The target is a nucleotidyltransferase from Microbacterium.

Target sequence: MRIAPAPVPVAVWADPAGCPQRLVLDGERWRVVDRPTALGSAPRVDGRPAGDGWRATIRRASDGVTEVADLAVDDAGRWLVIHRWR

Starting nanobody, numbered sequentially along the chain: QVQLQESGGGLVQPGGSLRLSCAASGSISNILKMGWYRQTPGNQRELVATIASYNRKKYADSLKGRFTISRENAENTVYLQMNSLKPEDTAIYYCKYFIADEDWELYDYWGQGTQVTVSS

The predicted pose of the binder on its target:
């Protein structure tokens, strides 16, 4: 039986609006290369994301591998990668 | 700059215990991971244990259950509790901090090492 991956800790450098820009994930630097989308079905309110998470396209600095990642902030303010796709 | 100071090494009888500590000082930013490695002459350093953000711990398979990594709440000190020590645990033990600075630059810092000797 396959179990969904557990959330993975990630260090995030965000802009003042809280939008992720650069990451350290799996011990490597990744750069956000798109305009991240707020996670959730609601539109943005007052220019802010509707939720505490983002879907971002990220590119690994070492070799250019690109993934889509869902990034979330927990109640303690810690960033996690919830899902990843290639 | 970050300086690491290990302590707690020494000579111990088989079956004994030691507690290693490693304190970091200097310009400390985002500590991504702290850990312990060990090395015998002529061999590469091998992983003993790491502790990452949110207290995520990892141990070398052969050492699971005998060694415990932990951190101080002030976040700049990491410990290795070593129980049921065997002669094959004799090595130089190094602490390592993996740090990201404010500019997204990554650094490894290593301690000078502390000798652990388990006499037969």
């Amino acid at each position: 039986m396959r179990i969904a991956p557990a959330p993975v800790p990630v260090a995030v450098w965000a802009d003042p609006a809280g939008c992720p820009q650069r990451l350290v994930l799996d011990g490597e630097r990744w750069r956000v290369v798109d305009r991240p989308t707020a996670l959730g079905s609601a539109p943005r309110v007052d220019g802010r994301p509707a939720g505490d998470g983002w879907r971002a396209t990220i590119r690994r600095a070492s070799d250019g591998v690109t993934e889509v990642a869902d990034l979330a902030v927990d109640d303690a303010g810690r960033w996690l990668v919830i899902h990843r796709w290639r | 700059q970050v300086q690491l100071q290990e302590s707690g090494g020494g000579l111990v009888q088989p079956g004994g215990s030691l507690r290693l500590s490693c304190a970091a000082s200097g310009s400390i930013s985002n500590i991504l991971k702290m850990g312990w490695y060990r090395q015998t002459p002529g061999n590469q350093r091998e992983l003993v244990a790491t502790i990452a953000s949110y207290n995520r711990k990892k141990y070398a398979d052969s050492l699971k259950g005998r060694f415990t990594i932990s951190r101080e709440n002030a976040e700049n000190t990491v410990y290795l509790q070593m129980n049921s020590l065997k002669p094959e645990d004799t090595a130089i033990y190094y602490c390592k901090y993996f740090i990201a600075d404010e500019d997204w630059e990554l650094y490894d810092y290593w301690g000078q090492g502390t000798q652990v000797t388990v006499s037969s």

All structures and binding changes here were predicted by computer, and none was measured in the lab.

The first step combined Y54R in the binder's CDR2 loop with D101I and L106M in CDR3. Tyr54 had packed against the target's Pro9, Arg78 and Leu80 and hydrogen-bonded to the Trp79 backbone. Asp101 had grazed the target's Trp13, and Leu106 had rested on Val24 and Arg29. Were the binder to take on these mutations, the predicted result would be a loss of binding. The variant could not be placed reliably, though a positive charge near the target's Arg78 may have been unfavorable. The starting design was kept.

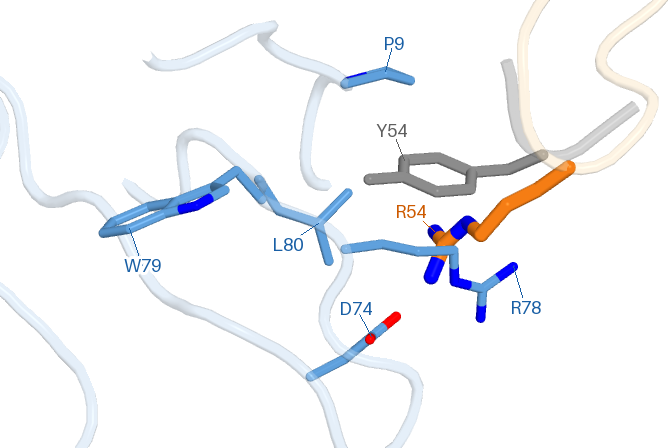
Y54R, overlaid on the earlier pose near the target's Pro9, Arg78 and Leu80, with the old side chain gray, the new one orange and target residues blue. Dashes in these pictures mark polar contacts in a single prediction; a bond that most other predictions lack is treated as absent in the text.

Step 2 made N30F in CDR1, plus E102P and W104F. Asn30 had brushed the target's Trp13, to which the Glu102 backbone hydrogen-bonded. Trp104 had lain against the target's Trp13, Arg22, Arg29, Trp30 and Arg31, hydrogen-bonding to the Leu23 backbone. For this binder, the set was predicted to hinder binding. No dependable pose emerged to explain why, although proline and phenylalanine each give up a hydrogen-bond donor here.

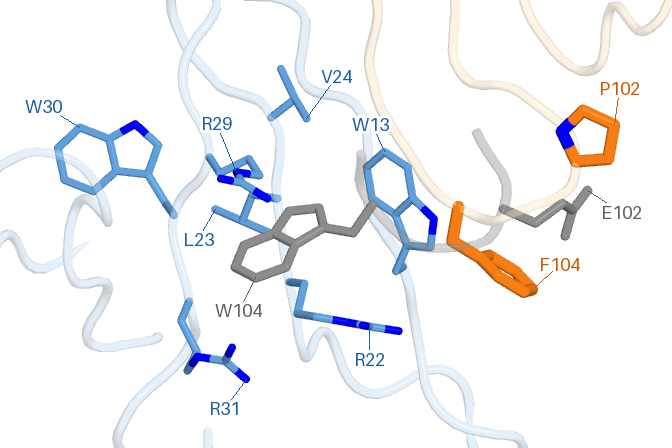
W104F and E102P, overlaid on the earlier pose near the target's Trp13, Arg22 and Arg29.

Step 3 joined S53L, where serine had only skimmed the target's Pro9, to W104D and L106Q, at the residues flanking the target's Arg29. With these in place, modelled binding fell. The pose was uncertain, but glutamine may have been a poor substitute for leucine against the target's nonpolar Val24.

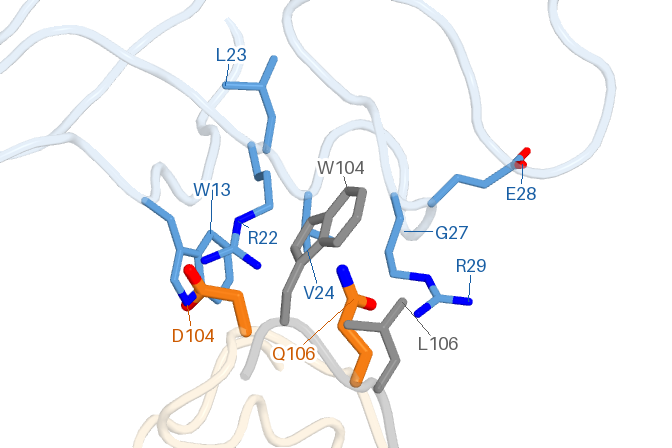
W104D and L106Q, overlaid on the earlier pose near the target's Trp13, Val24 and Arg29.

Step 4 tried R56K, F98Q and E102D. Arg56 had leaned on the target's Pro9 and Phe98 on Gly27, while Glu102 had held Trp13 through its backbone. Were the binder to adopt all three, weaker binding would be expected. Both charges were preserved, but without a trustworthy pose the cause remained open.

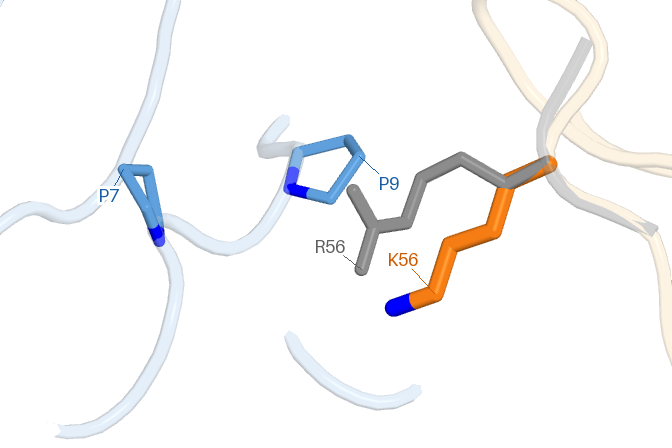
R56K, overlaid on the earlier pose near the target's Pro7 and Pro9.

Step 5 paired Y54V, at the ring against the target's Pro9, Arg78 and Leu80, with F98Y, at the ring on Gly27. For this binder, the pair was computed to hinder binding. No clear arrangement was found, though valine may have been too short to replace the ring's packing.

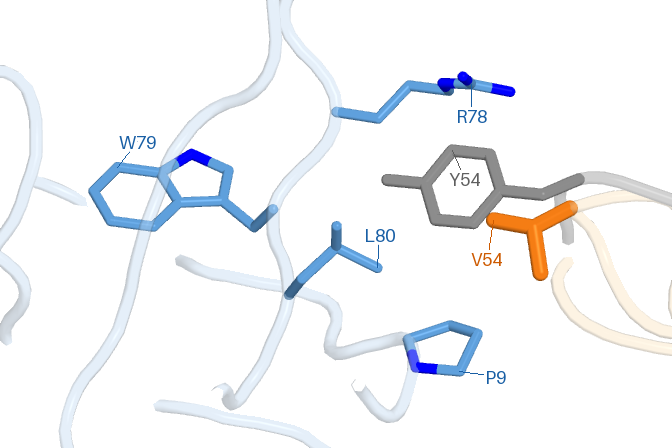
Y54V, overlaid on the earlier pose near the target's Pro9, Arg78 and Leu80.

Step 6 introduced A100F and W104E, at two CDR3 residues that had both touched the target's Trp13. With these in place, predicted binding fell. Glutamate might seem a natural partner for the nearby target arginines, but no credible pose showed such a pairing, and the bulk added at position 100 could also have mattered.

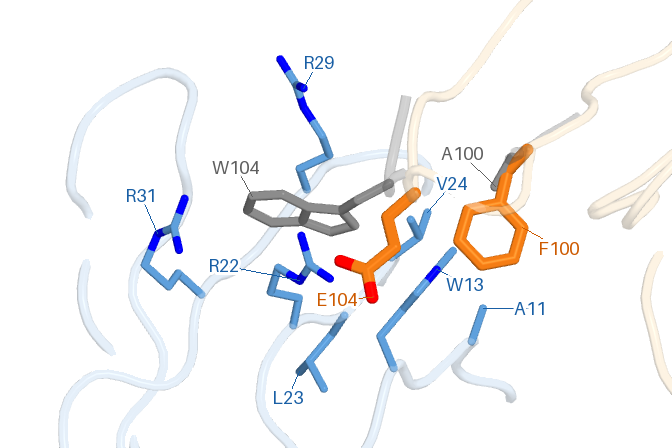
W104E and A100F, overlaid on the earlier pose near the target's Trp13, Arg22 and Arg29.

Step 7 combined L32A in CDR1, Y54F and L106Q. Both leucines had packed on the target's Val24, and Tyr54 had bonded to the Trp79 backbone. Were the binder to carry these mutations, it would be predicted to lose binding. Its placement was unreliable, but removing both leucines plausibly left the target's Val24 without nonpolar cover.

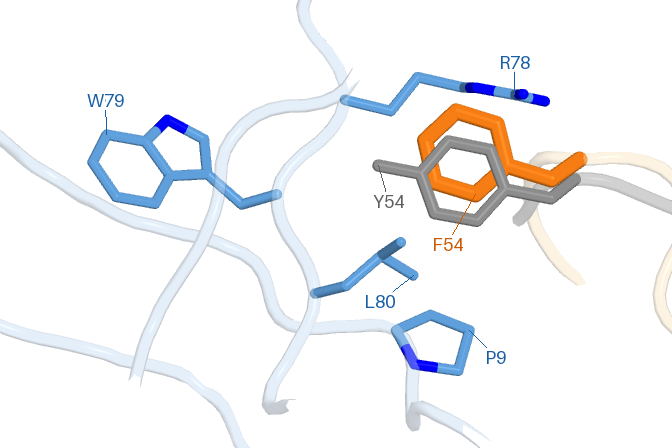
Y54F, overlaid on the earlier pose near the target's Pro9, Arg78 and Trp79.

Step 8 made Y54D, at the tyrosine beside the target's Arg78 and Leu80, and D101V, at the edge of its Trp13. For this binder, the mutations were expected to hinder binding. The pose was unresolved, though a small, charged aspartate would probably cover nonpolar surface poorly.

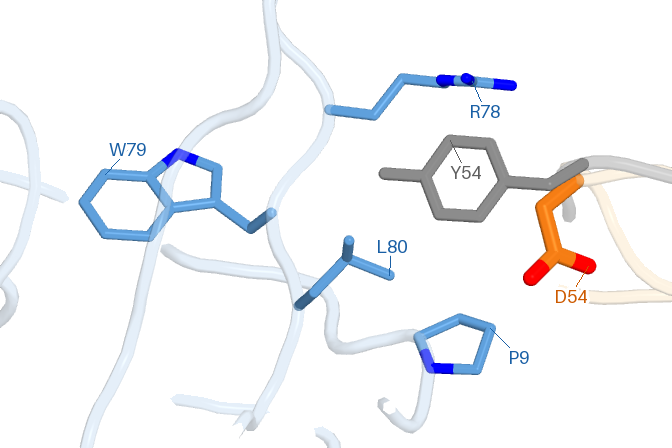
Y54D, overlaid on the earlier pose near the target's Pro9, Arg78 and Leu80.

Step 9 applied R56G and F98L to the residues resting on the target's Pro9 and Gly27, respectively. With both in place, computed binding fell. There was no firm pose to inspect, but glycine leaves no side chain for packing and may have loosened CDR2.

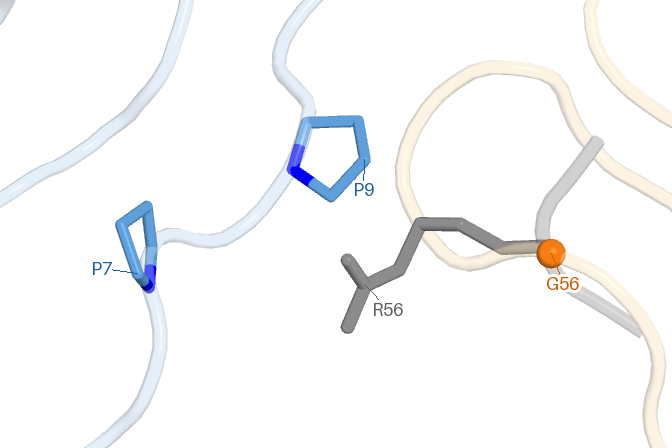
R56G, overlaid on the earlier pose near the target's Pro7 and Pro9.

Step 10 tested S53T, at the faint contact with the target's Pro9, and F98W, over its Gly27. Were the binder to take on this pair, the modelled result would be weaker binding. Both side chains grew, but the pose was too uncertain to show whether crowding was responsible.

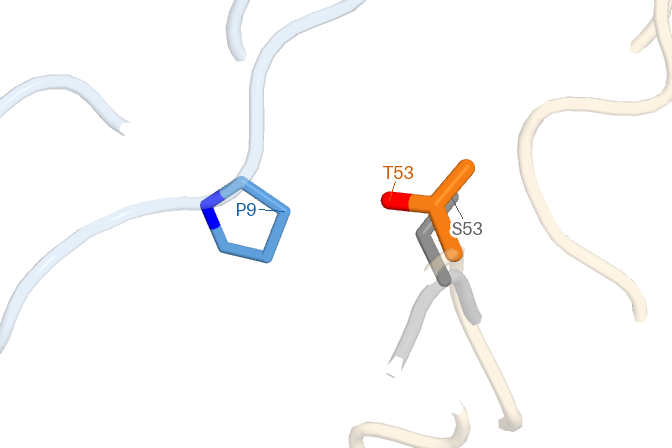
S53T beside the target's Pro9.

Step 11 changed neighbors in CDR2 with A52E and S53A. Ala52 had made no lasting contact, and Ser53 had scarcely reached the target's Pro9. For this binder, the pair was predicted to help binding. Ala53 now packed on that proline, whose nonpolar ring may suit a methyl group better than a hydroxyl. Glu52 found no steady partner, and its share of the gain was unknown. Both mutations were carried forward in the best design so far.

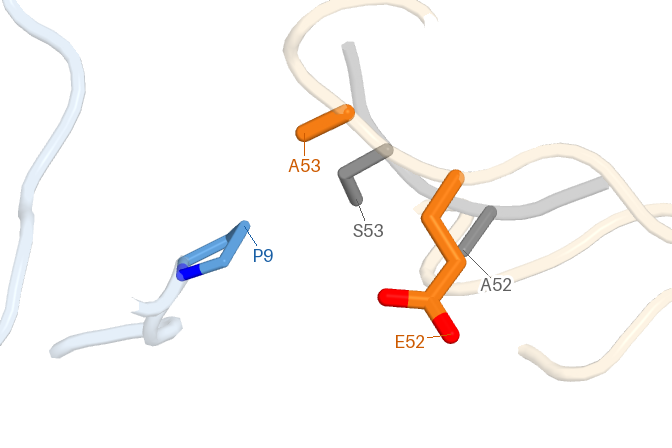
S53A and A52E near the target's Pro9.

Step 12 added L32Y, A53F and Y54H. Leu32 had touched the target's Val24 and Ala53 its Pro9. Tyr54, still against the target's Pro9, Arg78 and Leu80, had been hydrogen-bonding to Asp74. With these mutations in place, predicted binding fell sharply. No reliable pose remained, perhaps because the new rings at positions 32 and 53 needed too much room.

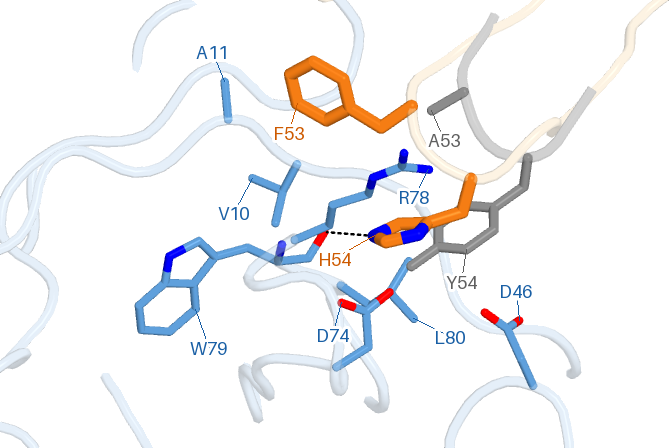
Y54H and A53F near the target's Asp74, Arg78, Trp79 and Leu80.

Step 13 combined L32Y, at the contact with the target's Val24, with Y54L and R56Y, whose original residues had both met its Pro9. Were the binder to adopt them, a large loss of binding would be expected. The pose was again doubtful. L32Y was shared with the previous step, making it a suspect, but it was never tested alone.

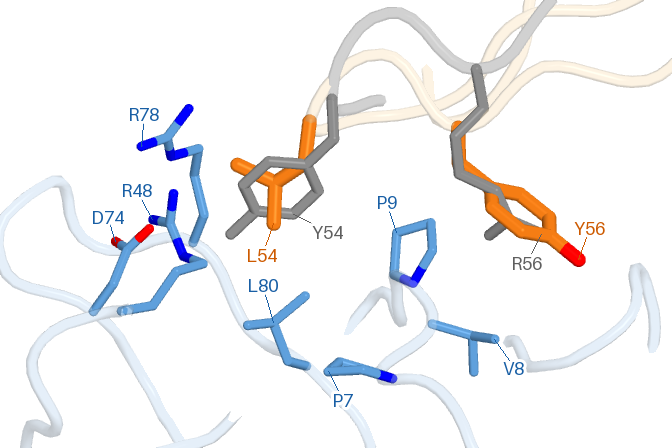
Y54L and R56Y near the target's Pro7, Pro9, Asp74 and Leu80.

Step 14 made M34E in CDR1, N55D in CDR2 and W104L in CDR3. Neither Met34 nor Asn55 had touched the target consistently, whereas Trp104 had spread across its Trp13, Arg22 and Arg29 to Arg31. For this binder, the set was predicted to help binding greatly. Glu34 formed a salt bridge with the target's Arg78, Leu104 packed on Trp13, Val24 and Arg29, and Asp55 had no steady partner.

The pose also shifted. The binder's Asn30 gained the target's Ala11 and Trp13, and Ile31 gained Arg78, while Leu32 left Val24, Ala53 left Pro9 and Tyr54 left Arg78. The new charge pair and a smaller residue at position 104 may together have allowed a better fit. This became the best design so far.

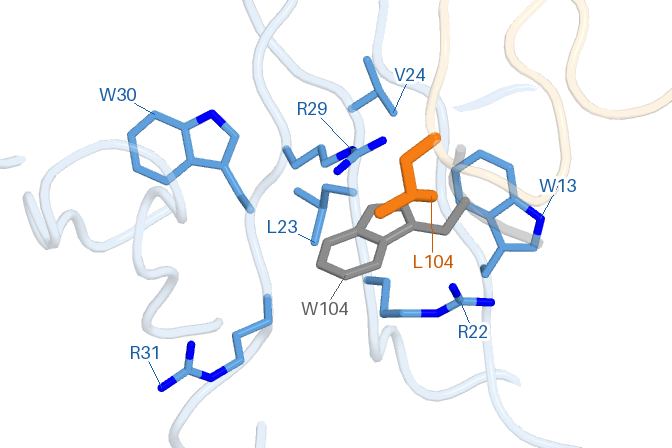
W104L among the target's Trp13, Arg22, Val24 and Arg29.

Step 15 brought Y54F, L104S and E105R. In the shifted pose, Tyr54 had sat among the target's Val45, Ala50, Ala72, Val73, Asp74 and Leu80, hydrogen-bonding to the backbones of Ala50 and Val73. Leu104 had covered the target's Trp13, Val24 and Arg29, and Glu105 had formed a salt bridge with Arg29. With these mutations in place, modelled binding rose.

Phe54 kept the packing and a bond from its own backbone to the target's Asp74, and added Gly51, so this largely nonpolar pocket apparently did not need the hydroxyl. Ser104 hydrogen-bonded to the target's Arg22 and packed on Arg29, which Arg105 only grazed. The binder's Asn30 lost Trp13, but Glu102 gained a hydrogen bond to it, plus a salt bridge and backbone bond to Arg22. These polar links may have outweighed those lost. Y54F had been part of a predicted loss in step 7, so pose and accompanying mutations seemed to matter. All three joined the best design so far.

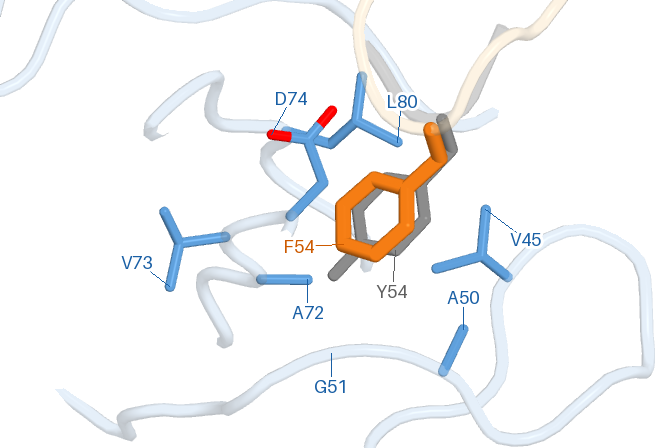
Y54F among the target's Val45, Ala50, Ala72, Val73 and Leu80.

Step 16 tried I31K, R56Q and E102P. Ile31 had packed on the target's Arg78, and Glu102 had linked Trp13 and Arg22. Arg56 had lain along the target's Pro7, Val45 and Asp46, bonding to the Pro7 backbone and forming a salt bridge with Asp46. Were the binder to take on this set, the predicted result would be a loss of binding. Lys31 put a like charge beside the target's Arg78, Gln56 made only glancing contacts, and Pro102 kept just the backbone bond to Arg22. The binder's Ala100 gained Trp13 while Ala53 lost Trp79. Poorer charge matching was the likely cause.

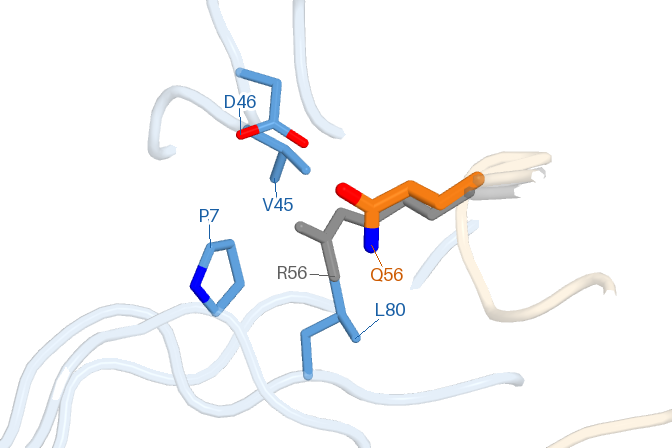
R56Q near the target's Pro7, Val45, Asp46 and Leu80.

Step 17 paired L32A with A53Y. Leu32 had by now settled on the target's Pro9, Val10 and Ala11, and Ala53 against Arg78, Trp79 and Leu80. For this binder, the pair was computed to hinder binding severely. No convincing pose was found, but one mutation probably removed useful packing while the other overfilled a tight space.

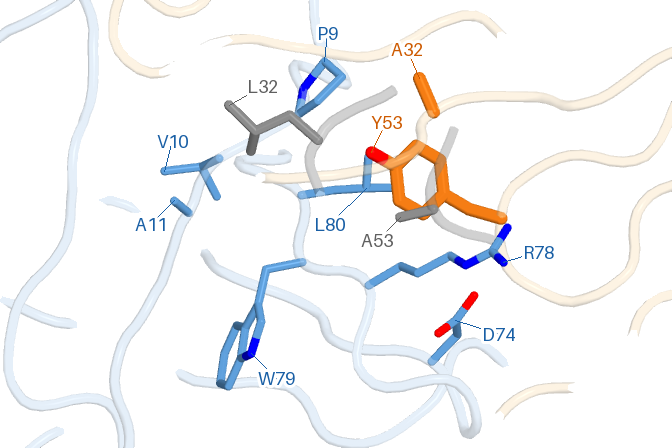
A53Y and L32A near the target's Pro9 to Ala11 and Arg78 to Leu80.

Step 18 made N30I, F54M and E102I. Asn30 had touched the target's Ala11 and hydrogen-bonded to the Val12 backbone, Phe54 had filled its pocket, and Glu102 had bridged the target's Trp13 and Arg22. With these in place, predicted binding fell. Both isoleucines packed on the target's Trp13, but the Val12 and Trp13 hydrogen bonds and the Arg22 salt bridge disappeared. Met54 missed the target's Val45 and Gly51, and Arg56 lost its packing on Asp46. The added nonpolar contact apparently did not repay these losses.

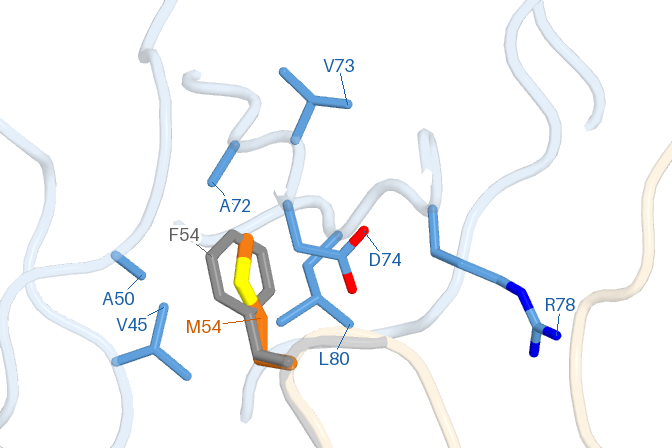
F54M among the target's Val45, Ala50, Ala72, Val73 and Leu80.

Step 19 combined I31Q, F54I and E102D, at the residues holding the target's Arg78, the pocket around its Val73, and its Trp13 and Arg22, respectively. Were the binder to adopt them, the expected result would be a large loss of binding. The nanobody took a different pose, with Gln31 brushing the target's Pro7, Ile54 on Pro9 and Asp102 just reaching His83. Branched isoleucine may have fitted the pocket badly, and aspartate may have been too short for glutamate's bonds.

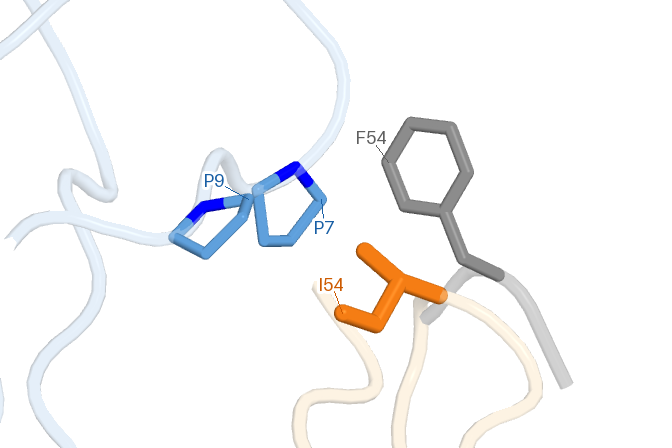
F54I near the target's Pro7 and Pro9, with the earlier binder overlaid on the new pose.

The best design overall came from step 15 and carried M34E, A52E, S53A, Y54F, N55D, W104S and E105R. Its interface was modelled with confidence, and it was predicted to bind far better than the starting nanobody.

Final sequence: QVQLQESGGGLVQPGGSLRLSCAASGSISNILKEGWYRQTPGNQRELVATIEAFDRKKYADSLKGRFTISRENAENTVYLQMNSLKPEDTAIYYCKYFIADEDSRLYDYWGQGTQVTVSS

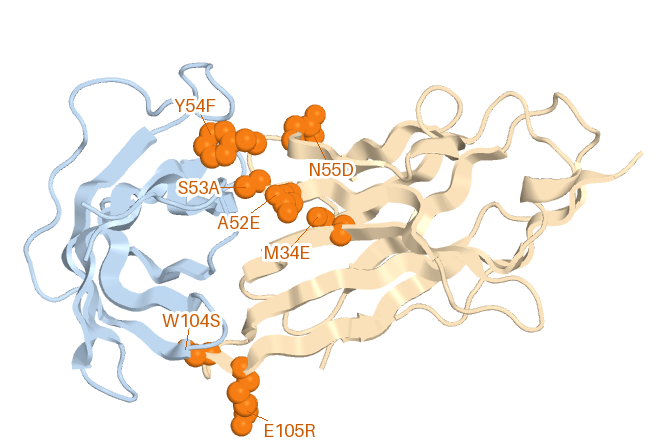
The final complex, with the target pale blue, the binder pale orange and side chains that differ from the start as orange spheres.

Since mutations always came in groups, the preferences at single positions are inferences. The predictions favor an aromatic ring at binder position 54, filling the pocket lined by the target's Val45, Ala50, Ala72, Val73 and Leu80. They favor a small alanine at 53, leucine at 32 against the target's Pro9 to Ala11, and leucine at 106 on its Val24.

Around this packing, they favor matched polar partners: the binder's Glu34 and nonpolar Ile31 at the target's Arg78, Arg56 at Asp46, Asn30 at the Val12 backbone, and Glu102 with a small, polar Ser104 at Arg22. The unmutated framework also took part, with Arg71 pairing with the target's Asp74 and Asn73 bonding to Arg78. The predictions argue against adding positive charge beside the target's Arg78, placing bulky rings at binder positions 32 or 53, removing the ring at 54, and shortening or neutralizing the charged side chains at 56 and 102.